Engineer: The target is a BTB domain-containing protein from Caenorhabditis brenneri.

Target sequence: MFDFIERDGRSFFGHKQIVKLQSKMISDKDWIRVPKSITVEELCVFLQVTHGVRLQLTAKELKRTIEIASRFGFINTVRYCEQQLIKKDEQSKLKLTRKIKLAVKFKLERYLNHLIKQIKSPERLMRILKRLKIEKLSSESMKTFVGKYLELIDI

Starting minibinder sequence: MESLEEKRREFLMRLLKFLLKFFDKGEPPDKDQVIKEMERLAEIIDPSDDPEFYKEFQEIIERLLQ

A model of the two together, with the target as the first chain:
């Protein structure tokens, strides 16, 4: 049994084998302290997704679960949530720039590649890049943006 | 290793900033201007030390020359 210990001392349990298979950060521990910024409800959603429960999650819930999974090093949970973001993108009310900011922040390369397909002009691409902190982008994200620019000028 | 990834990152960052600079002037660079900038950057940040980076550099140049 693996313990997720929240701020008030309550324990939420995961299966030790599943938790240790999914996070390299946790492989030598049987417990972790949950930051107080993570609510019990958010922790429960994260634990269900990590253990394979197929929940119908909103984009906001997917974003929050990515944040939590990234903090605990649950790469497979991040990838699953990324796939759900891609599948549900047409239903999302978020502006493209906000989605791209999420993708670059959490290094969601499949989601970024999906989102940039919606960019149809080099002018829009450059306007989006102005809203990003280019100095903080990963080299893979930078490569993606350069590649998109080159695609757009060939048209 | 760390210095090689930092070189690649610095190159790509300068290239993106170059593209933004031209866009702010209302005159996006054509293919020849992008090639010249990449060649200028390669004199400062040599991509030949990293086979993966060099391959990426060559692919971009070849695409622009079409």
């Amino acid at each position: 049994m693996f313990d997720f210990i929240e701020r008030d001392g309550r324990s939420f349990f995961g299966h030790k084998q599943i938790v240790k298979l999914q996070s390299k950060m946790i492989s030598d521990k049987d417990w972790i302290r949950v930051p107080k910024s993570i609510t019990v409800e958010e922790l429960c959603v994260f634990l269900q997704v990590t253990h394979g429960v197929r929940l119908q999650l909103t984009a906001k819930e997917l974003k929050r679960t990515i944040e939590i999974a990234s903090r605990f090093g649950f790469i497979n949970t991040v990838r699953y949530c990324e796939q759900q973001l891609i599948k549900k993108d047409e239903q999302s009310k978020l502006k493209l720039t906000r989605k791209i900011k999420l993708a670059v922040k959490f290094k969601l390369e499949r989601y970024l590649n999906h989102l940039i397909k919606q960019i149809k002009s080099p002018e829009r691409l450059m306007r989006i890049l102005k809203r990003l902190k280019i100095e903080k982008l990963s080299s893979e994200s930078m490569k993606t943006f350069v590649g998109k620019y080159l695609e757009l000028i060939d048209i | 290793m760390e210095s090689l990834e930092e070189k690649r990152r610095e190159f790509l960052m300068r290239l993106l900033k170059f593209l933004l600079k031209f866009f702010d002037k209302g005159e996006p660079p054509d293919k020849d201007q992008v090639i010249k900038e990449m060649e200028r950057l390669a004199e400062i940040i040599d991509p030949s030390d990293d086979p993966e980076f060099y391959k990426e550099f060559q692919e971009i140049i070849e695409r622009l020359l079409q």

Analyst: Every structure and binding effect discussed here is computed, not measured.

Engineer: Would D30→T hurt how this binder sticks to the target?

Analyst: No, it is predicted to help, and this design becomes the incumbent. Neither side chain at this loop position makes steady target contact, so any benefit seems indirect. Binder M38 gains contact with target L150, and binder L64 with target I153 and D154, although binder P29 loses its backbone hydrogen bond to target Y149.

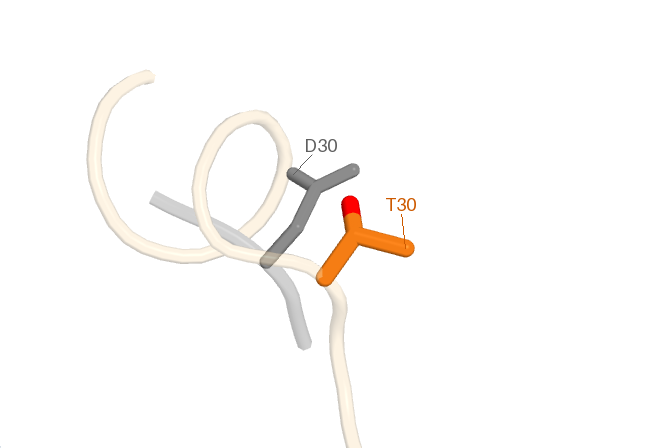
D30→T, with no target residue close enough to draw; close-ups show old side chains in gray, new ones in orange and target residues in blue. Dashes in these pictures mark polar contacts in a single prediction; the description keeps to bonds found in a majority of the models.

Engineer: Does M13→V improve or worsen binding?

Analyst: It improves predicted binding and joins T30 in the incumbent. In helix 1, valine touches target E135 and M142 just as methionine does. The shorter side chain may let the helix settle differently, since binder E5 gains a hydrogen bond to the backbone of target S139.

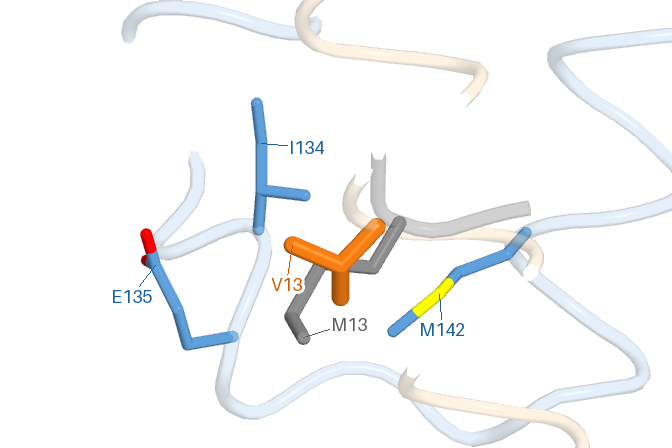
M13→V beside target I134, E135 and M142.

Engineer: Could V13→L cost the binder some grip?

Analyst: Yes, the modelled grip loosens, so valine stays. Leucine keeps target E135 and M142 and also reaches I134, but binder L16 loses I134 and binder E5 loses that bond to the target backbone. The extra bulk may mostly redistribute contacts.

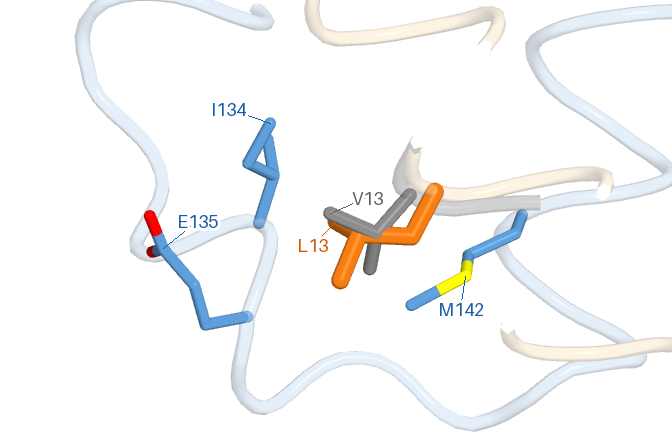
V13→L beside target I134, E135 and M142.

Engineer: Consider P28→L. Does it raise, lower or preserve binding?

Analyst: It lowers predicted binding. The loop proline only grazes target Y149 and I153, while leucine rests against target P122 and E123. Along helix 1, however, binder R9 loses target S139 and binder V13 loses target E135, which may outweigh the gain.

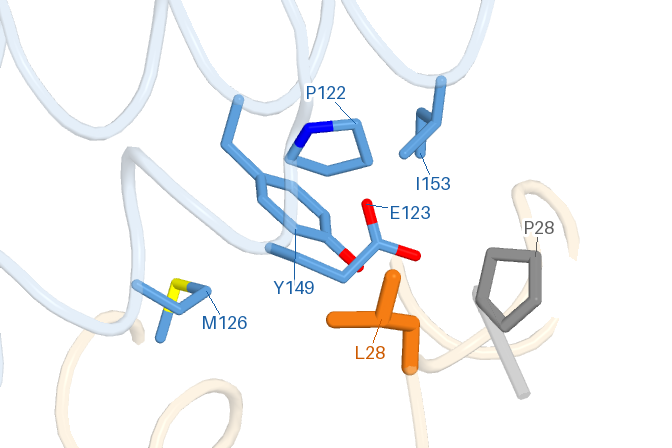
P28→L near target P122, E123, Y149 and I153.

Engineer: Would the R9→A variant bind less well than the incumbent?

Analyst: Yes, far less well by prediction, with no reliable bound arrangement. From helix 1, arginine hydrogen-bonds to the backbone of target E135 and L137 and lies against S139 and M142. Alanine has neither the reach nor the donor groups, so it probably removes an anchor.

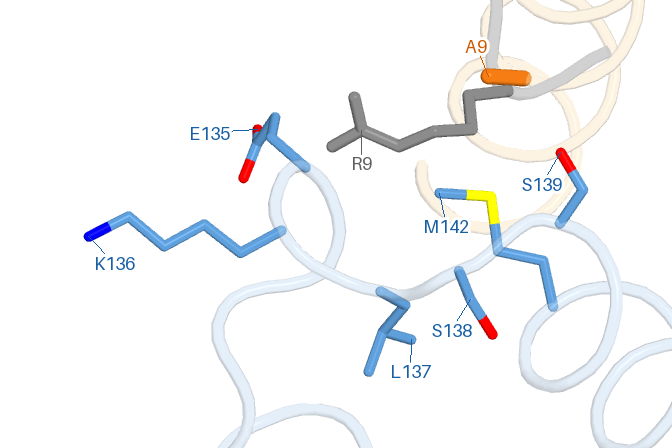
R9→A beside target E135, L137, S139 and M142.

Engineer: Would R9→M + V13→N + L19→F + E56→K hurt binding?

Analyst: Yes, it's predicted to hurt badly, leaving the placement uncertain. Methionine cannot make arginine's hydrogen bonds, asparagine puts a polar group by target M142, and phenylalanine adds bulk by target Y149. Lysine replaces a salt bridge partner of target K143 with a like charge. No single substitution can be blamed.

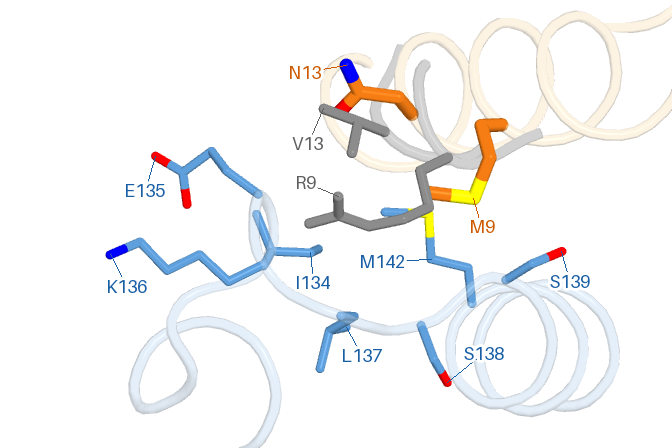
R9→M and V13→N near target E135, L137, S139 and M142.

Engineer: Can you tell me whether D24→E improves or worsens binding?

Analyst: It worsens it, as modelled. The helix 1 aspartate forms a salt bridge with target K130, which glutamate hardly reaches. The charge is unchanged, so the longer side chain probably positions it less well.

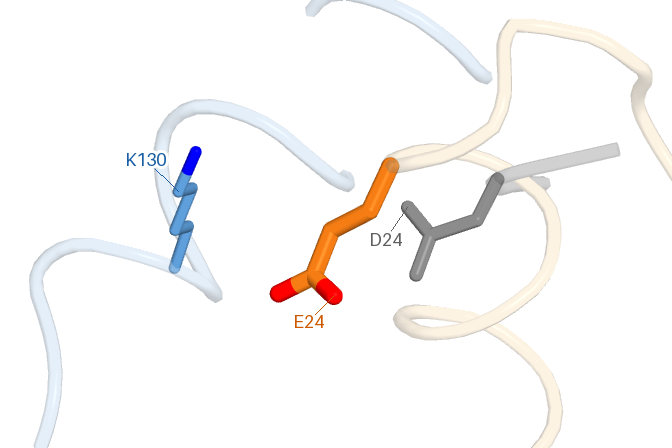
D24→E beside target K130.

Engineer: Could L64→Y weaken the binder's hold?

Analyst: Yes, the predicted hold weakens sharply. This helix 3 leucine sits against target I155, whereas tyrosine only skims target L150 and D154. Binder F53 also loses target K143. The large, rigid ring may fit poorly where a smaller aliphatic group suffices.

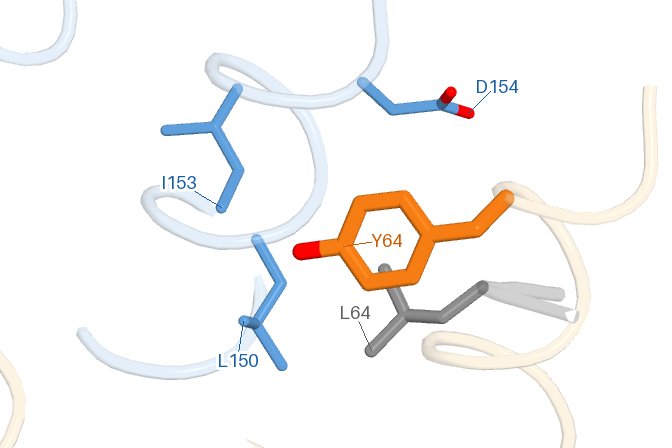
L64→Y near target L150, I153 and D154, with the old binder laid onto the new pose.

Engineer: Consider L16→T. What happens to binding?

Analyst: It is expected to fall. From helix 1, leucine fills a hydrophobic patch formed by target L129, I134, M142 and V146. Threonine loses V146 and brings a hydroxyl into greasy surroundings. It also favors helices less, which may add to the cost.

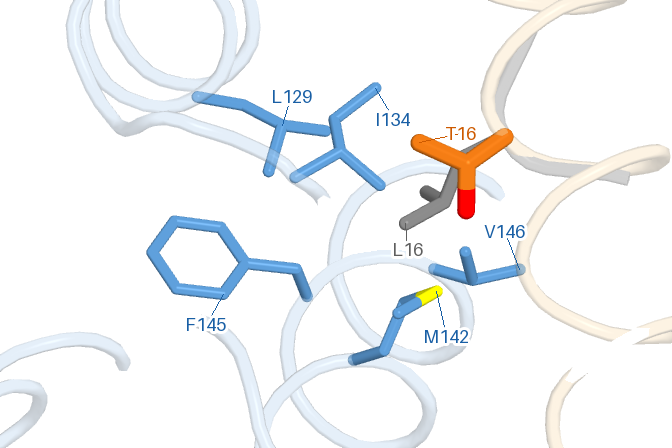
L16→T among target L129, I134, M142 and V146.

Engineer: Would the E56→L variant bind less well than the incumbent?

Analyst: Yes, the prediction is much worse. The helix 3 glutamate forms a salt bridge with target K143. Leucine still touches that lysine but cannot balance its charge, and new contacts from binder R63 and L64 to target L150 apparently do not compensate.

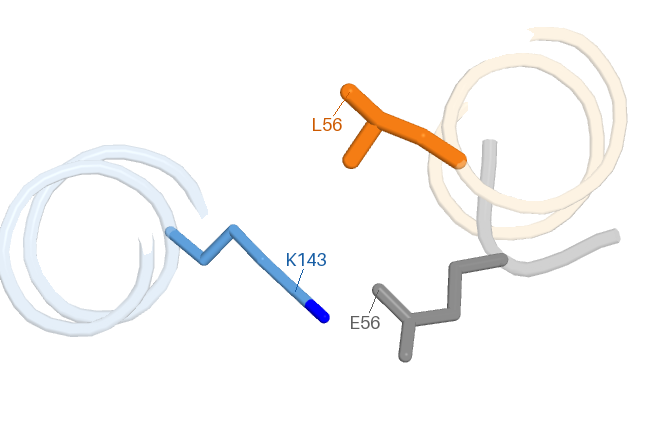
E56→L beside target K143.

Engineer: Would L15→R hurt how the binder sticks?

Analyst: Yes, it's predicted to hurt severely, and no dependable complex emerges. Leucine in helix 1 covers target V146. A charged arginine is probably hard to accommodate against that nonpolar side chain.

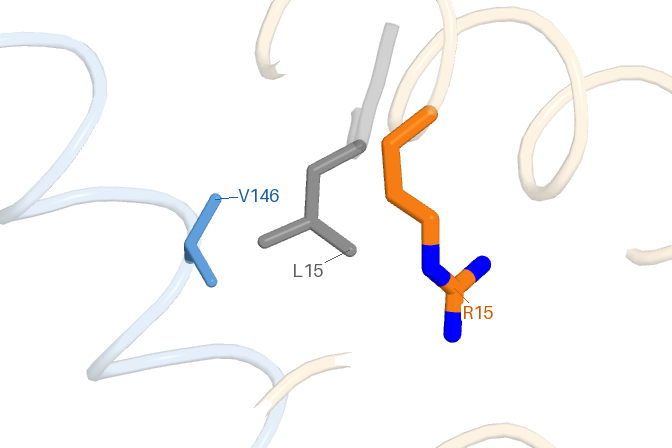
L15→R beside target V146.

Engineer: Does E5→Y + D24→E + P28→W + L64→W improve or worsen binding?

Analyst: It greatly worsens predicted binding, with no trustworthy placement. The design replaces the glutamate that hydrogen-bonds to target S139, lengthens the partner of target K130, and puts bulky rings where the binder meets target I153 and I155. D24→E is unfavorable alone, but the shares here cannot be separated.

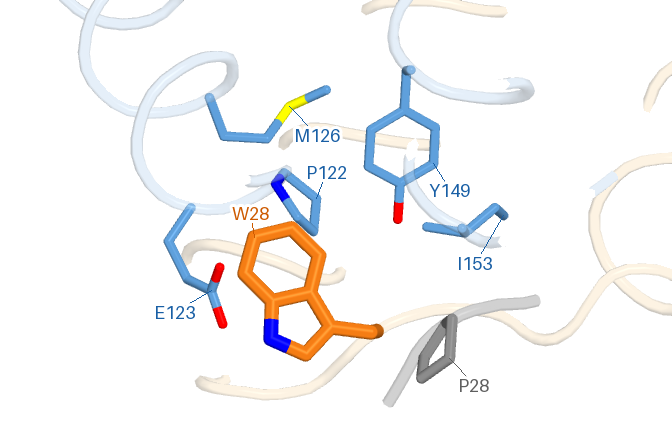
P28→W near target P122, E123, M126, Y149 and I153.

Engineer: Could F23→K cost the binder some grip?

Analyst: Yes, a great deal in the prediction, which no longer settles on a bound position. The helix 1 phenylalanine lies across target E123, M126, R127 and K130. Lysine gives up that broad nonpolar face and probably meets repulsion from target R127 and K130.

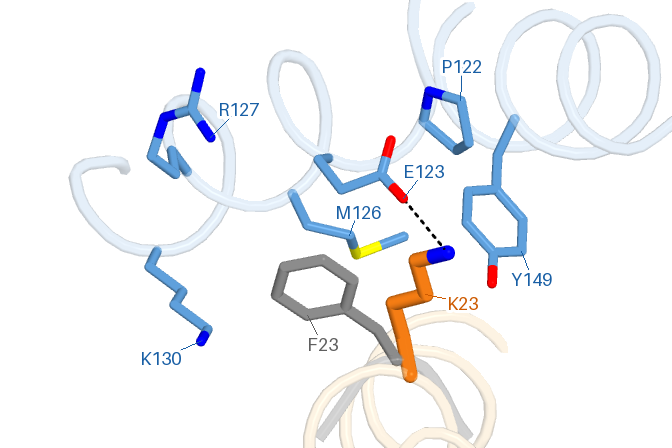
F23→K among target E123, M126, R127 and K130.

Engineer: Consider T30→L. Does it raise, lower or preserve binding?

Analyst: It lowers predicted binding steeply, and the docking becomes uncertain. Threonine only brushes target I155, so contacts don't explain this. Sitting just before helix 2, it may cap that helix or shape the loop in a way leucine cannot.

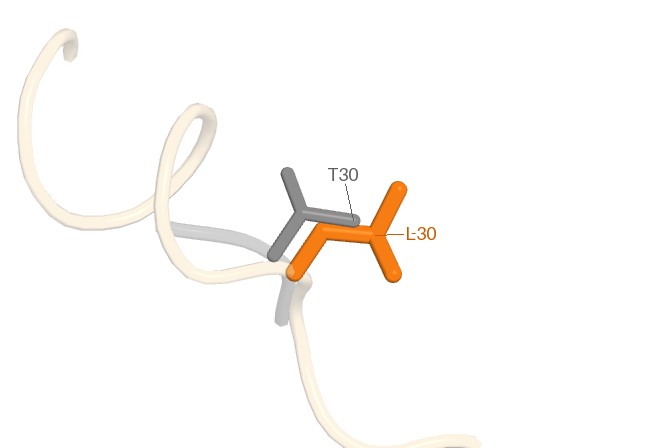
T30→L, with the variant laid onto the earlier design's pose and no target residue close enough to draw.

Engineer: Would the R8→A variant bind less well than the incumbent?

Analyst: Yes, less well, as computed. This helix 1 arginine sits near the like charge of target K143, and alanine makes no steady target contact. Any relief of repulsion seems outweighed, as binder E5 and R9 both lose their contacts with target S139.

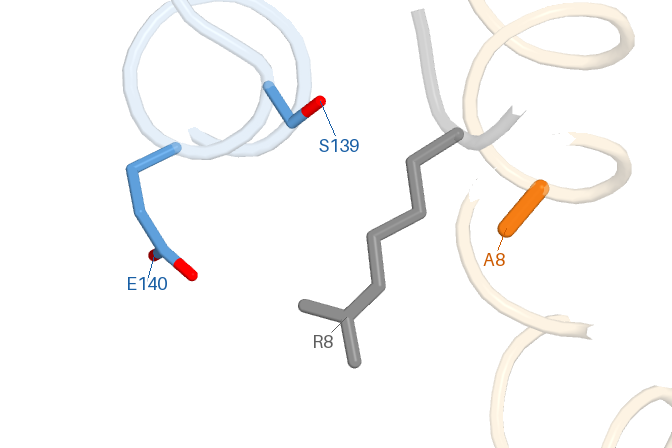
R8→A near target S139 and E140.

Engineer: Would E5→K + L12→F + L15→A + L64→Y hurt binding?

Analyst: Yes, it's predicted to hurt greatly, with no convincing complex. Lysine replaces the acceptor that bonds to target S139, phenylalanine may crowd target M142 and K143, and alanine offers less cover for target V146. L64→Y is already very costly alone, so this says little about the others.

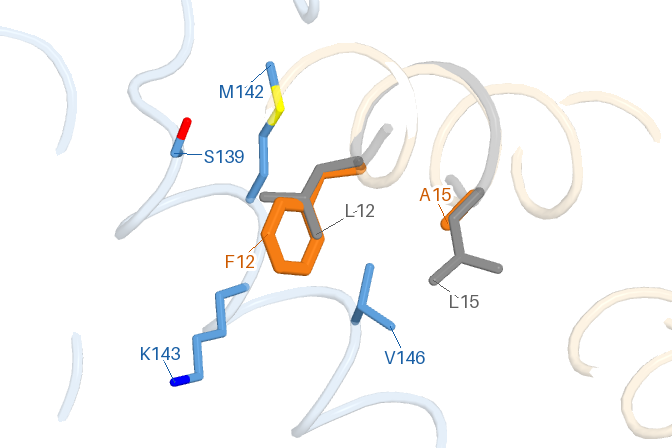
L12→F and L15→A near target S139, M142, K143 and V146.

Engineer: Does L15→K + L19→Y + D24→Y + P28→V improve or worsen binding?

Analyst: It worsens it markedly in the model, leaving no clear binding mode. Lysine puts a charge by target V146, as the unfavorable arginine does. The tyrosines add bulk by target Y149 and remove the acid paired with target K130, while valine alters the loop. Any of these could contribute.

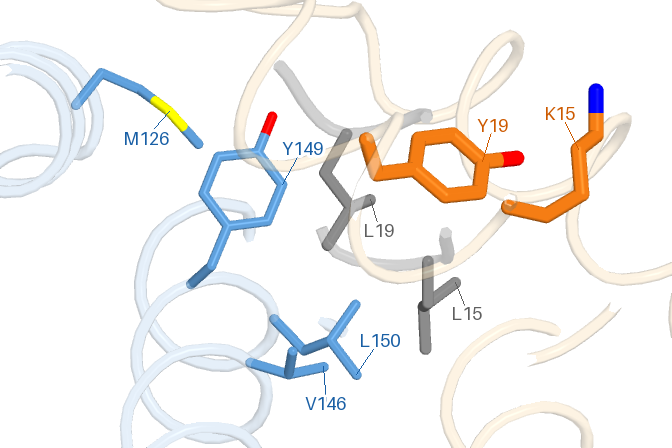
L19→Y and L15→K near target M126, V146, Y149 and L150.

Engineer: Could V13→L + P28→L + P29→A + R63→E loosen the grip?

Analyst: No, the predicted grip tightens, and this design becomes the incumbent. Binder L13 adds target I134, and binder L28 meets target P122, E123 and I153. In the loop, A29 trades proline's contact with target I153 for a backbone hydrogen bond to Y149. In helix 3, R63 scarcely meets target L150, whereas E63 forms a salt bridge with target K143. Binder R8 also pairs with target E140.

Both leucine substitutions fare worse alone, so context seems to matter, but no one substitution can take the credit.

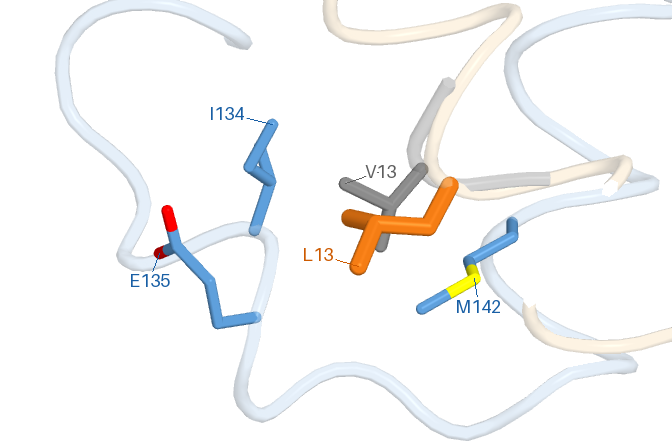
V13→L beside target I134, E135 and M142.

Engineer: Consider L19→V + L28→I + K31→E + V34→A. Does it raise, lower or preserve binding?

Analyst: It lowers predicted binding drastically, with no reliable placement. Valine shortens the side chain lying against target M126 and Y149, and isoleucine reshapes the one by target P122, E123 and I153. In helix 2, glutamate puts a like charge by target D154, and alanine offers less to target L150. Their separate effects are unknown.

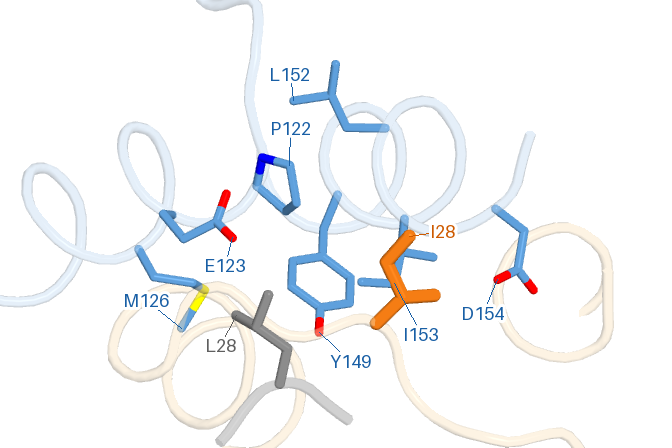
L28→I near target P122, E123 and I153, with the variant laid onto the earlier design's pose.

Engineer: Which design is best overall?

Analyst: The one carrying M13→L + P28→L + P29→A + D30→T + R63→E relative to the start. It is predicted to bind far better than the starting design, with a confidently modelled interface.

Its sequence: MESLEEKRREFLLRLLKFLLKFFDKGELATKDQVIKEMERLAEIIDPSDDPEFYKEFQEIIEELLQ

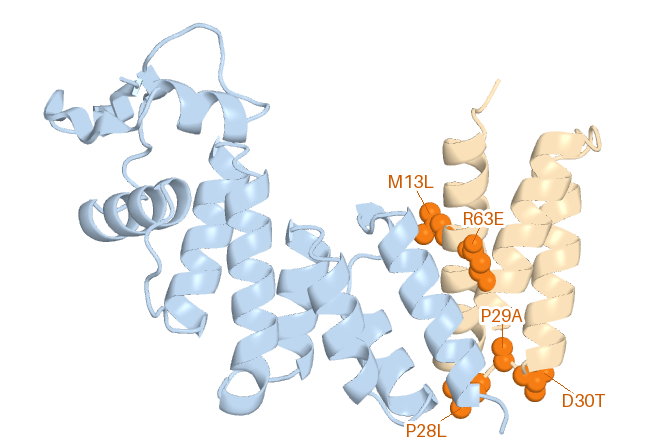
The whole final complex, with the target pale blue, the binder pale orange and side chains that differ from the start as orange spheres.

Engineer: What does this target want from a binder?

Analyst: The predictions favor a nonpolar face on helix 1. Binder L12, L15, L16, L19 and L20 cover target M126, L129, I134, M142, V146 and Y149, and binder F23 lies across target M126, R127 and K130. Position 13 suits valine or leucine, depending on the other substitutions.

Around that face, they favor binder R9 for bonding to the target backbone, with E5 and R8 alongside, the short acid D24 for target K130, and an acid on helix 3 for target K143. That acid is E56 in earlier designs and E63 in the best. They also favor threonine at 30 and leucine at 64, and support L28 and A29 only as part of a combination.

They argue against positive charge at binder 15 or 23, a small polar residue at 16, trimming either arginine at 8 or 9, and tyrosine at 64. Added contacts alone do not ensure better predicted binding.